The target is an Asp23/Gls24 family envelope stress response protein from a bacterium of the Terrabacteria group, or possibly one domain of it. The site brings together its N-terminal segment and adjoining helix, neighbouring strands, and the end of a later helix with the loop that follows.

Target sequence: MVIAPRVLEVITGIAAAKVDGVHSLQNKRVADSWSKTSLNKGVYLETDDEGQVTADIYVYLEYGVNVPAVSMDIQRAVKTAVYNYAEVQVAAVNIHVS

The binder is a nanobody, numbered sequentially along its chain, and starts as: DVQLQESGGGLVQAGGSLRLSCAASGSIDDLLLIGWWRQAPGKEREFVARITAFGRIDLADSVKGRFTISIDSAENTLALQMNRLKPEDTAVYYCFARSFGDYWGQGTQVTVSS

Computed backbone of the complex, before any changes:
């Protein structure tokens, strides 16, 4: 593997955190993250068998925000940031809201 | 910060082969991308080859079919295998890495004589 997953996860997290309406990023649920070193990140990037990149972003939103609208803003910001820094197209950005 | 050190440059006759290596101070697996650029006298630095996020290899059209880029993870080095060299390939070859910033090696000279 040639890429720097940690650096890309940091860049992605910063992009998500800057979106209006985002309070903070969070870990995955305990059951899914028992042995993972990335418990505190809230950003997970993976490739499928076809090489397509997907991102899963775990966030707390500010009280009273328009959840669908903020989620779409996060998706756009993440796709833009990953493309600009790593020249990688993200096929799907999944937003997980608490 | 990423420190990069190129080696393997030299003088070779047209049609010959040469292998460049680039040693990185940190794990190459942590980088967003790593690759090779070159600069001939009086010209701008131009892209040669790179390995990007998730392993995609990009090559300049002028070197496709002749150059191969690879990573040796055990040695933490980037390699550029250059075959069927032409005088037009004469340049200083630079290792390049992107992490939180962009980092360049000092360069290694490749000279292809006719």
């Amino acid at each position: 593997m040639v890429i720097a997953p940690r650096v890309l996860e940091v860049i992605t997290g910063i992009a998500a955190a800057k979106v209006d309406g985002v309070h903070s990023l969070q870990n995955k649920r305990v059951a899914d993250s028992w042995s993972k070193t990335s418990l505190n990140k809230g950003v997970y990037l993976e490739t499928d068998d076809e090489g397509q990149v997907t991102a899963d972003i775990y966030v707390y939103l500010e009280y009273g925000v328009n959840v669908p609208a903020v989620s779409m803003d996060i998706q756009r910001a993440v796709k833009t940031a990953v493309y600009n820094y790593a020249e990688v197209q993200v096929a799907a950005v999944n937003i997980h809201v608490s | 910060d990423v420190q990069l050190q190129e080696s393997g440059g030299g003088l070779v006759q047209a049609g010959g082969s040469l292998r460049l290596s680039c040693a990185a101070s940190g794990s190459i697996d942590d980088l967003l991308l790593i690759g090779w650029w070159r600069q001939a006298p009086g010209k701008e630095r131009e892209f040669v080859a790179r390995i990007t996020a998730f392993g995609r290899i990009d090559l300049a059209d002028s070197v496709k079919g002749r150059f191969t880029i690879s990573i040796d993870s055990a040695e933490n080095t980037l390699a550029l295998q250059m075959n069927r060299l032409k005088p037009e390939d004469t340049a200083v070859y630079y290792c390049f890495a992107r992490s939180f910033g962009d980092y360049w090696g000092q360069g290694t000279q490749v000279t292809v004589s006719s």

Structures and the effects of mutations alike are inferred from computer predictions, not measured.

At the start, the binder's CDR1 loop sets Leu32 against target Val7, Leu8 and Tyr85. In CDR2, Phe54 lies among target Leu8, Thr47, Val53 and Val88, and Arg50 forms a salt bridge with target Glu87. Each variant is made from the template, the best design so far, and compared with it.

Threonine in place of Asp29 in CDR1, with phenylalanine in place of Arg56 in CDR2, is predicted to be helpful. Position 29 loses a backbone hydrogen bond with target Ala4. Position 56 trades a hydrogen bond to the target's Glu87 backbone for packing against Val53 and Val88, nonpolar partners that plausibly suit a ring. Binder Phe54 also gains target Leu45 and Glu46. Both mutations enter the template.

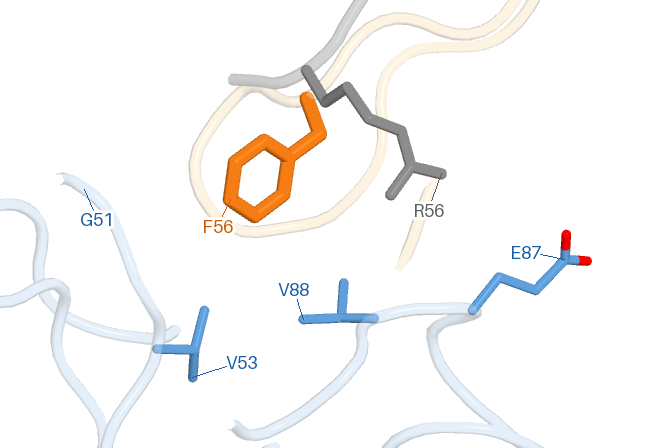
Phenylalanine (new, orange) in place of Arg56 (old, gray), with target Val53, Glu87 and Val88 in blue. Each close-up shows one of several predicted models, with close polar atoms joined by dashes; the text counts only contacts that most of the models share.

With tryptophan in place of Phe100 in CDR3, predicted affinity falls. Either ring meets target Val7 and Val10, but the binder shifts, perhaps to accommodate the larger one. CDR1 gains contacts with target Met1 and Val2, while binder Ala53 leaves target Pro5 and binder Phe54 leaves target Val2 and Ala4. Phe100 stays.

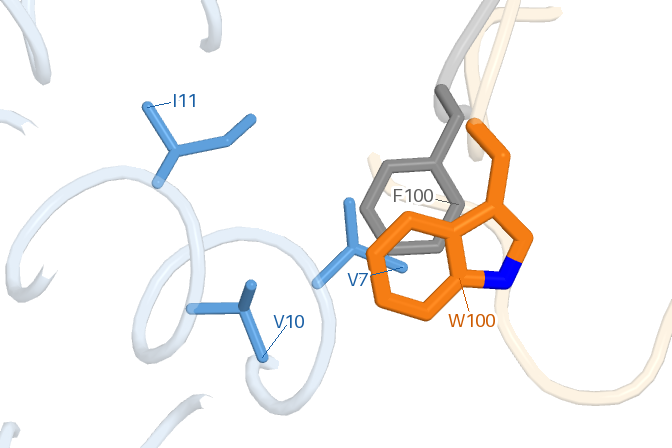
Tryptophan in place of Phe100, with target Val7, Val10 and Ile11.

Aspartate in place of Thr29 is predicted to be harmless, and the template is unchanged. Both residues only graze target Pro5. Since this restores the starting residue without losing the earlier gain, that gain appears to belong to Phe56.

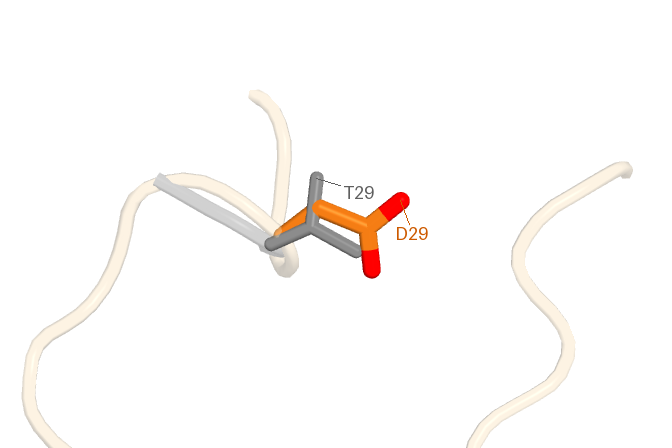
Aspartate in place of Thr29, with no target residue near enough to draw.

A variant with valine in place of Ala53 in CDR2 and histidine in place of Arg98 in CDR3 scores far below the template. Ala53 had rested on target Pro5, and Arg98 had hydrogen-bonded to the backbone of target Tyr85. The variant cannot be placed reliably, so crowding by valine and the shorter reach of histidine are only possible explanations.

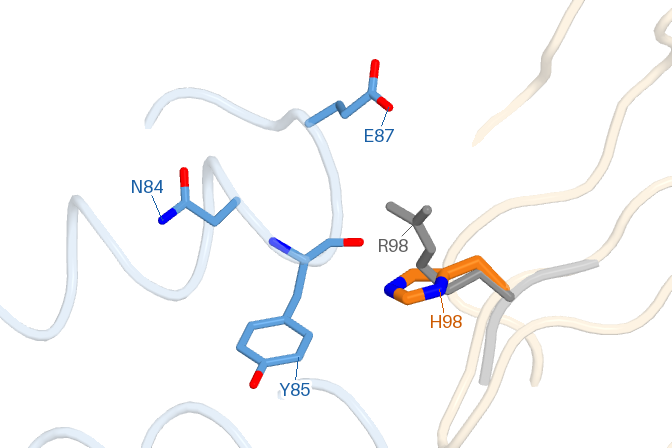
Histidine in place of Arg98, laid onto the template's pose, with target Asn84, Tyr85 and Glu87.

Aspartate in place of Leu32 is expected to give a far weaker binder. The leucine sits among target Val7, Leu8, Ile11, Tyr85 and Ala86, spanning both helices, and with aspartate no dependable arrangement emerges. Burying a charge in this largely nonpolar patch is probably too costly.

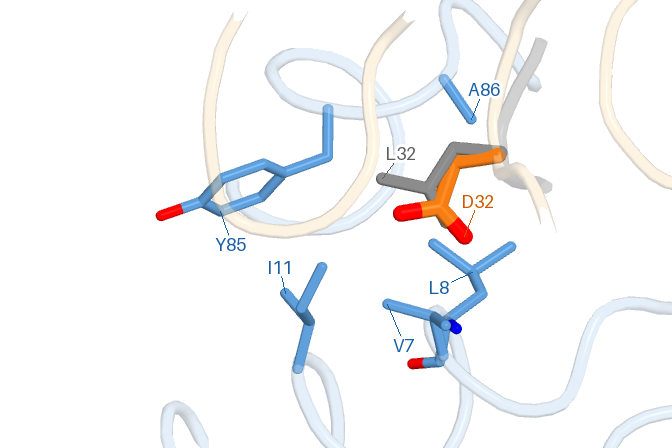
Aspartate in place of Leu32, with target Val7, Leu8, Ile11 and Tyr85.

Tyrosine in place of Phe54, with threonine in place of Ser99 in CDR3, is predicted to be harmful. In a shifted pose, the ring keeps target Leu45, Thr47 and Val53 and gains Pro5, but loses the rest of its pocket, including Ile3, Leu8 and Val88. Position 99, formerly just brushing target Val7, gains a backbone hydrogen bond to target Tyr85. The pocket may accommodate the added hydroxyl poorly, though neither mutation is tested alone.

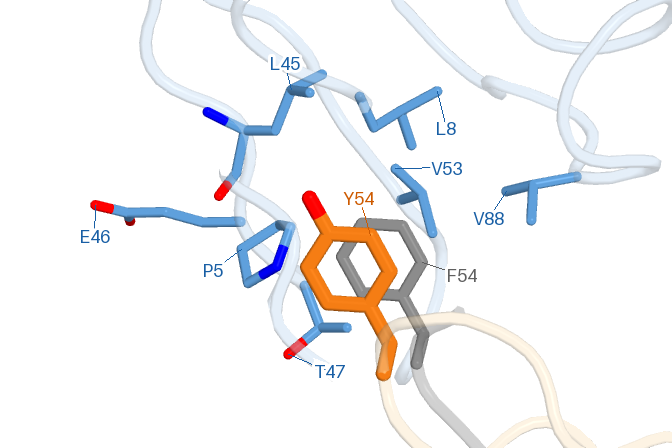
Tyrosine in place of Phe54, with target Pro5, Leu45, Thr47 and Val53.

Predicted affinity falls steeply with arginine in place of Phe54 and leucine in place of Arg98. The binder's position becomes uncertain. Arginine would bring charge into a mostly nonpolar pocket, and leucine's side chain cannot hydrogen-bond to target Tyr85, so either could be responsible.

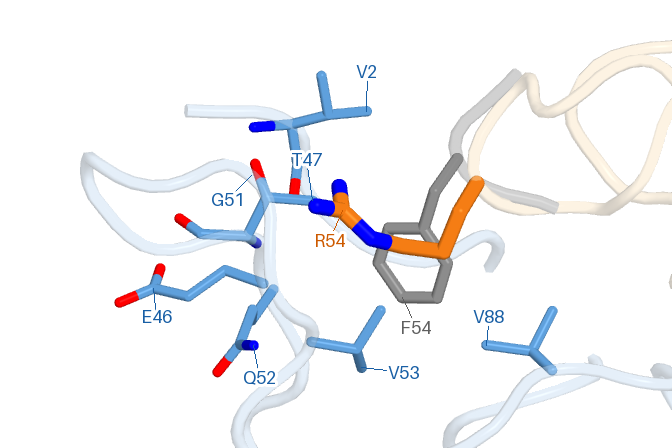
Arginine in place of Phe54, laid onto the template's pose, with target Glu46, Thr47 and Val53.

Aspartate in place of Leu31 in CDR1 scores below the template. Old and new side chains alike scarcely reach target Pro5, so the contacts do not explain the loss.

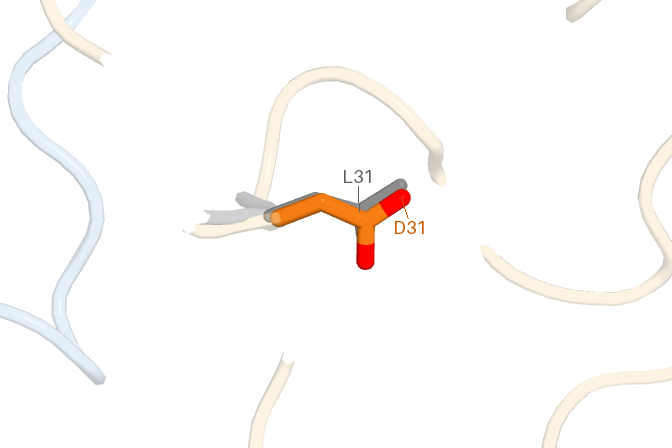
Aspartate in place of Leu31, with no target residue near enough to draw.

Valine in place of Phe54 and methionine in place of Ser99 are together predicted to be very harmful. No trustworthy complex results. Valine is probably too short to reach from the target's N-terminal segment to its strands as the ring does, although a long methionine where serine hardly met the target may also matter.

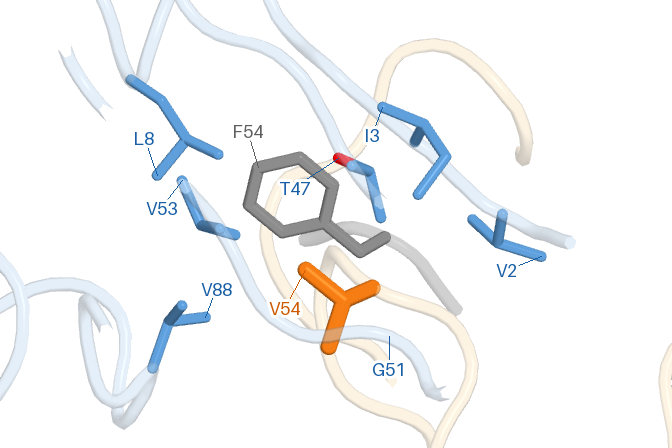
Valine in place of Phe54, with target Ile3, Leu8, Val53 and Val88.

With leucine in place of Thr52 in CDR2, predicted affinity rises. Threonine only skims target Ala86, Glu87 and Val88, whereas leucine settles against Val88. The longer nonpolar side chain seems to close a gap beside this target loop. The variant becomes the template.

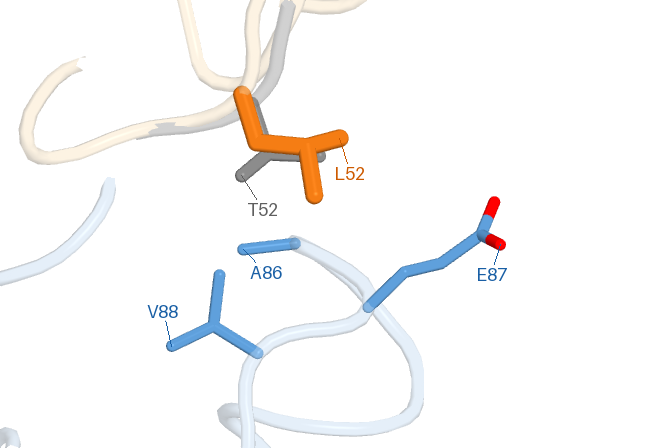
Leucine in place of Thr52, with target Ala86, Glu87 and Val88.

A variant carrying valine in place of Leu31 and phenylalanine in place of Leu52 is expected to be a much weaker binder. It has no well-defined placement. A rigid ring may not fit where leucine met target Val88, but position 31 has already proved sensitive despite its slight contact, so the cause is unresolved.

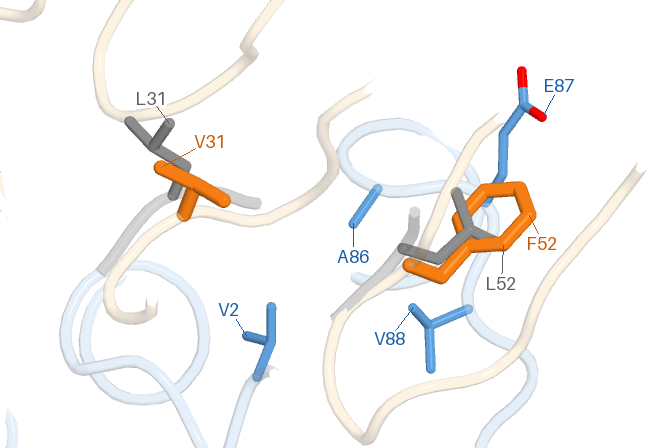
Phenylalanine in place of Leu52 and valine in place of Leu31, with target Val2, Glu87 and Val88.

Arginine in place of Leu52, with isoleucine in place of Phe100, scores above the template. Arg52 keeps the contact with target Val88, lies along Glu87 and hydrogen-bonds to its backbone. Its long nonpolar stem and polar tip seem well matched to this loop. Ile100 holds on to target Val7 but loses Val10. Both mutations are carried forward.

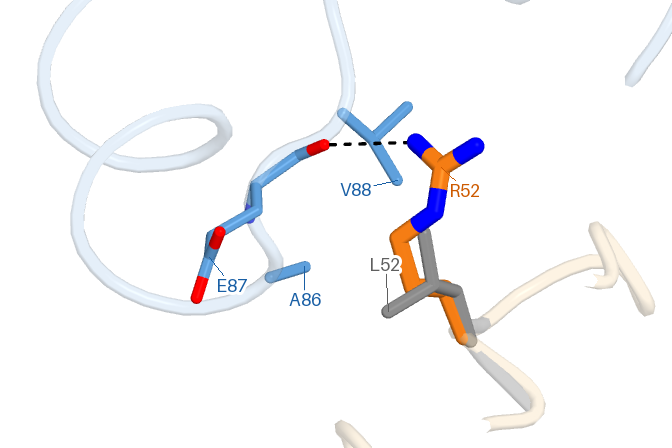
Arginine in place of Leu52, with target Ala86, Glu87 and Val88.

Predicted affinity drops sharply with aspartate in place of Thr29 and tyrosine in place of Leu33, both in CDR1. Neither position makes more than glancing contact, before or after. Elsewhere CDR1 gains target Met1 and Val7, while binder Phe54 loses target Val2, Ile3 and Ala4, which may explain the drop. Asp29 was tolerated earlier, which casts suspicion on the tyrosine, although the template has since changed.

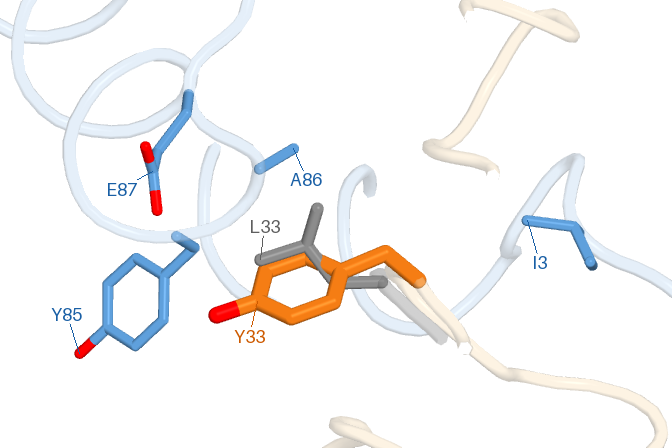
Tyrosine in place of Leu33, with target Ile3, Tyr85 and Glu87.

Tyrosine in place of Leu33, now with leucine in place of Arg52, scores about level with the template and is not adopted. Leu52 touches only target Val88, while Tyr33 takes up packing and a hydrogen bond with target Glu87. Tyr33 and Arg52 may be alternative ways to engage that glutamate, and may interfere when both are present.

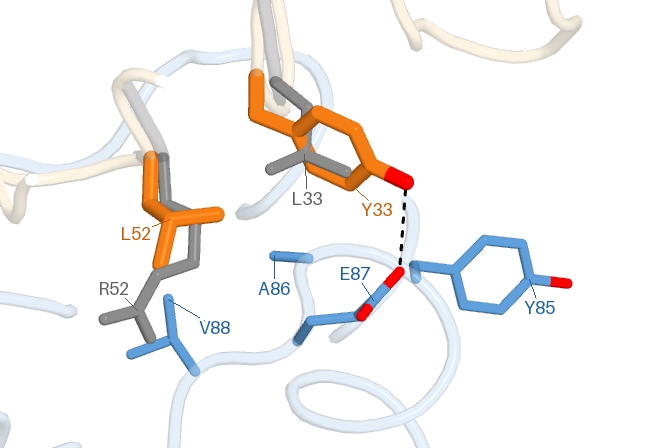
Leucine in place of Arg52 and tyrosine in place of Leu33, with target Tyr85, Glu87 and Val88.

Serine in place of Phe54 and methionine in place of Arg98 are predicted to be strongly harmful as a pair. The variant finds no convincing position. Serine would leave the ring's pocket largely empty, and methionine cannot make the salt bridge that Arg98 forms with target Glu87 in this template.

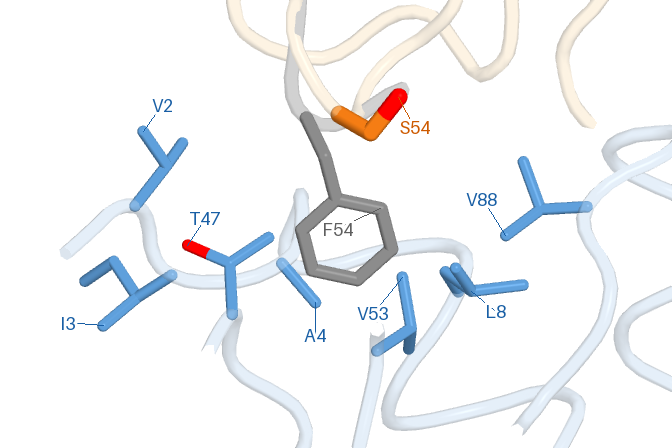
Serine in place of Phe54, laid onto the template's pose, with target Ile3, Leu8 and Val53.

With leucine in place of Phe54 and valine in place of Arg98, the design is expected to be a far weaker binder. Its placement is again unreliable. Leucine is nonpolar but lacks the ring's broad face, and valine removes the charge paired with target Glu87. The two effects cannot be separated.

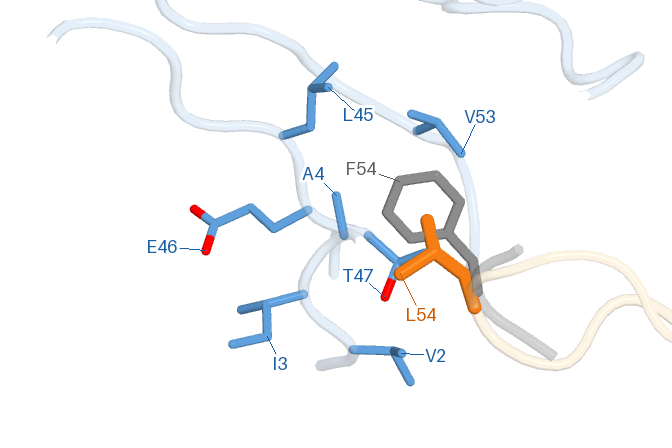
Leucine in place of Phe54, laid onto the template's pose, with target Ile3, Leu45 and Val53.

Glycine in place of Ala53, with tyrosine in place of Phe54, scores far below the template. No clear binding mode is predicted. Glycine removes the methyl group beside target Pro5 and may loosen CDR2, while tyrosine again adds a hydroxyl to a closely surrounded ring.

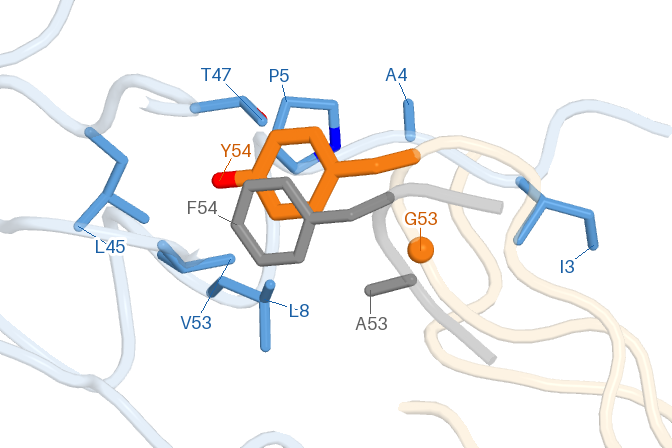
Tyrosine in place of Phe54 and glycine in place of Ala53, with target Pro5, Leu8 and Val53.

Phenylalanine in place of Ile100 leaves predicted affinity about the same, so Ile100 stays. The ring reaches target Val10 and Ile11 as well as Val7, with no evident benefit. This reversal indicates that Arg52 supplied the gain when the two positions changed together.

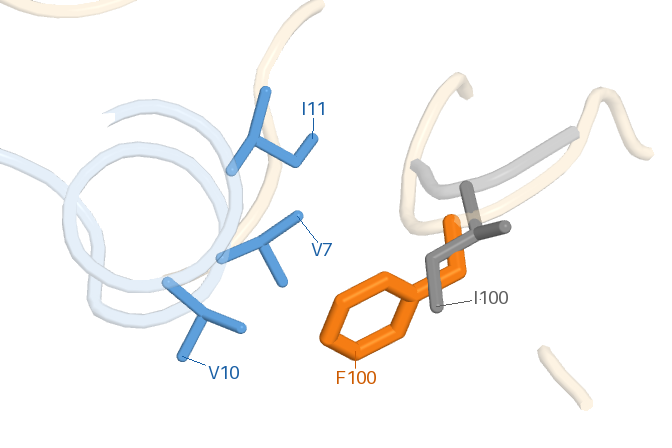
Phenylalanine in place of Ile100, with target Val7, Val10 and Ile11.

The best design overall has threonine in place of Asp29, arginine in place of Thr52, phenylalanine in place of Arg56 and isoleucine in place of Phe100. It scores far above the start, and its interface is predicted with moderate confidence.

Final sequence: DVQLQESGGGLVQAGGSLRLSCAASGSITDLLLIGWWRQAPGKEREFVARIRAFGFIDLADSVKGRFTISIDSAENTLALQMNRLKPEDTAVYYCFARSIGDYWGQGTQVTVSS

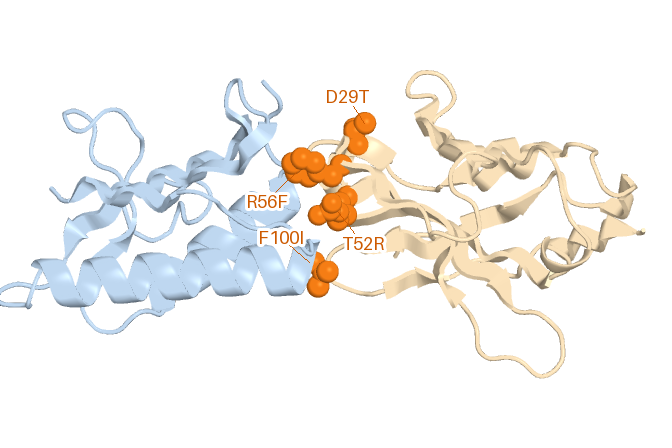
The final complex, with the target pale blue, the binder pale orange and side chains that differ from the start as orange spheres.

Against this target, the predictions favor a nonpolar core: binder Leu32 across the two helices, Phe54 between the N-terminal segment and the strands, and Phe56 on target Val53 and Val88. Beside it they favor polar partners for target Glu87, with salt bridges from binder Arg50 and Arg98 and a long side chain at 52, where arginine does better than leucine and leucine better than threonine. Binder position 29 accepts threonine or aspartate, and position 100 isoleucine or phenylalanine.

The predictions argue against aspartate at binder positions 31 and 32, tryptophan at 100 and, tentatively, Tyr33 alongside Arg52. They also favor keeping the binder's Ala53, Phe54 and Arg98: every variant that replaces one fares worse, although each carries a second mutation that could share the blame.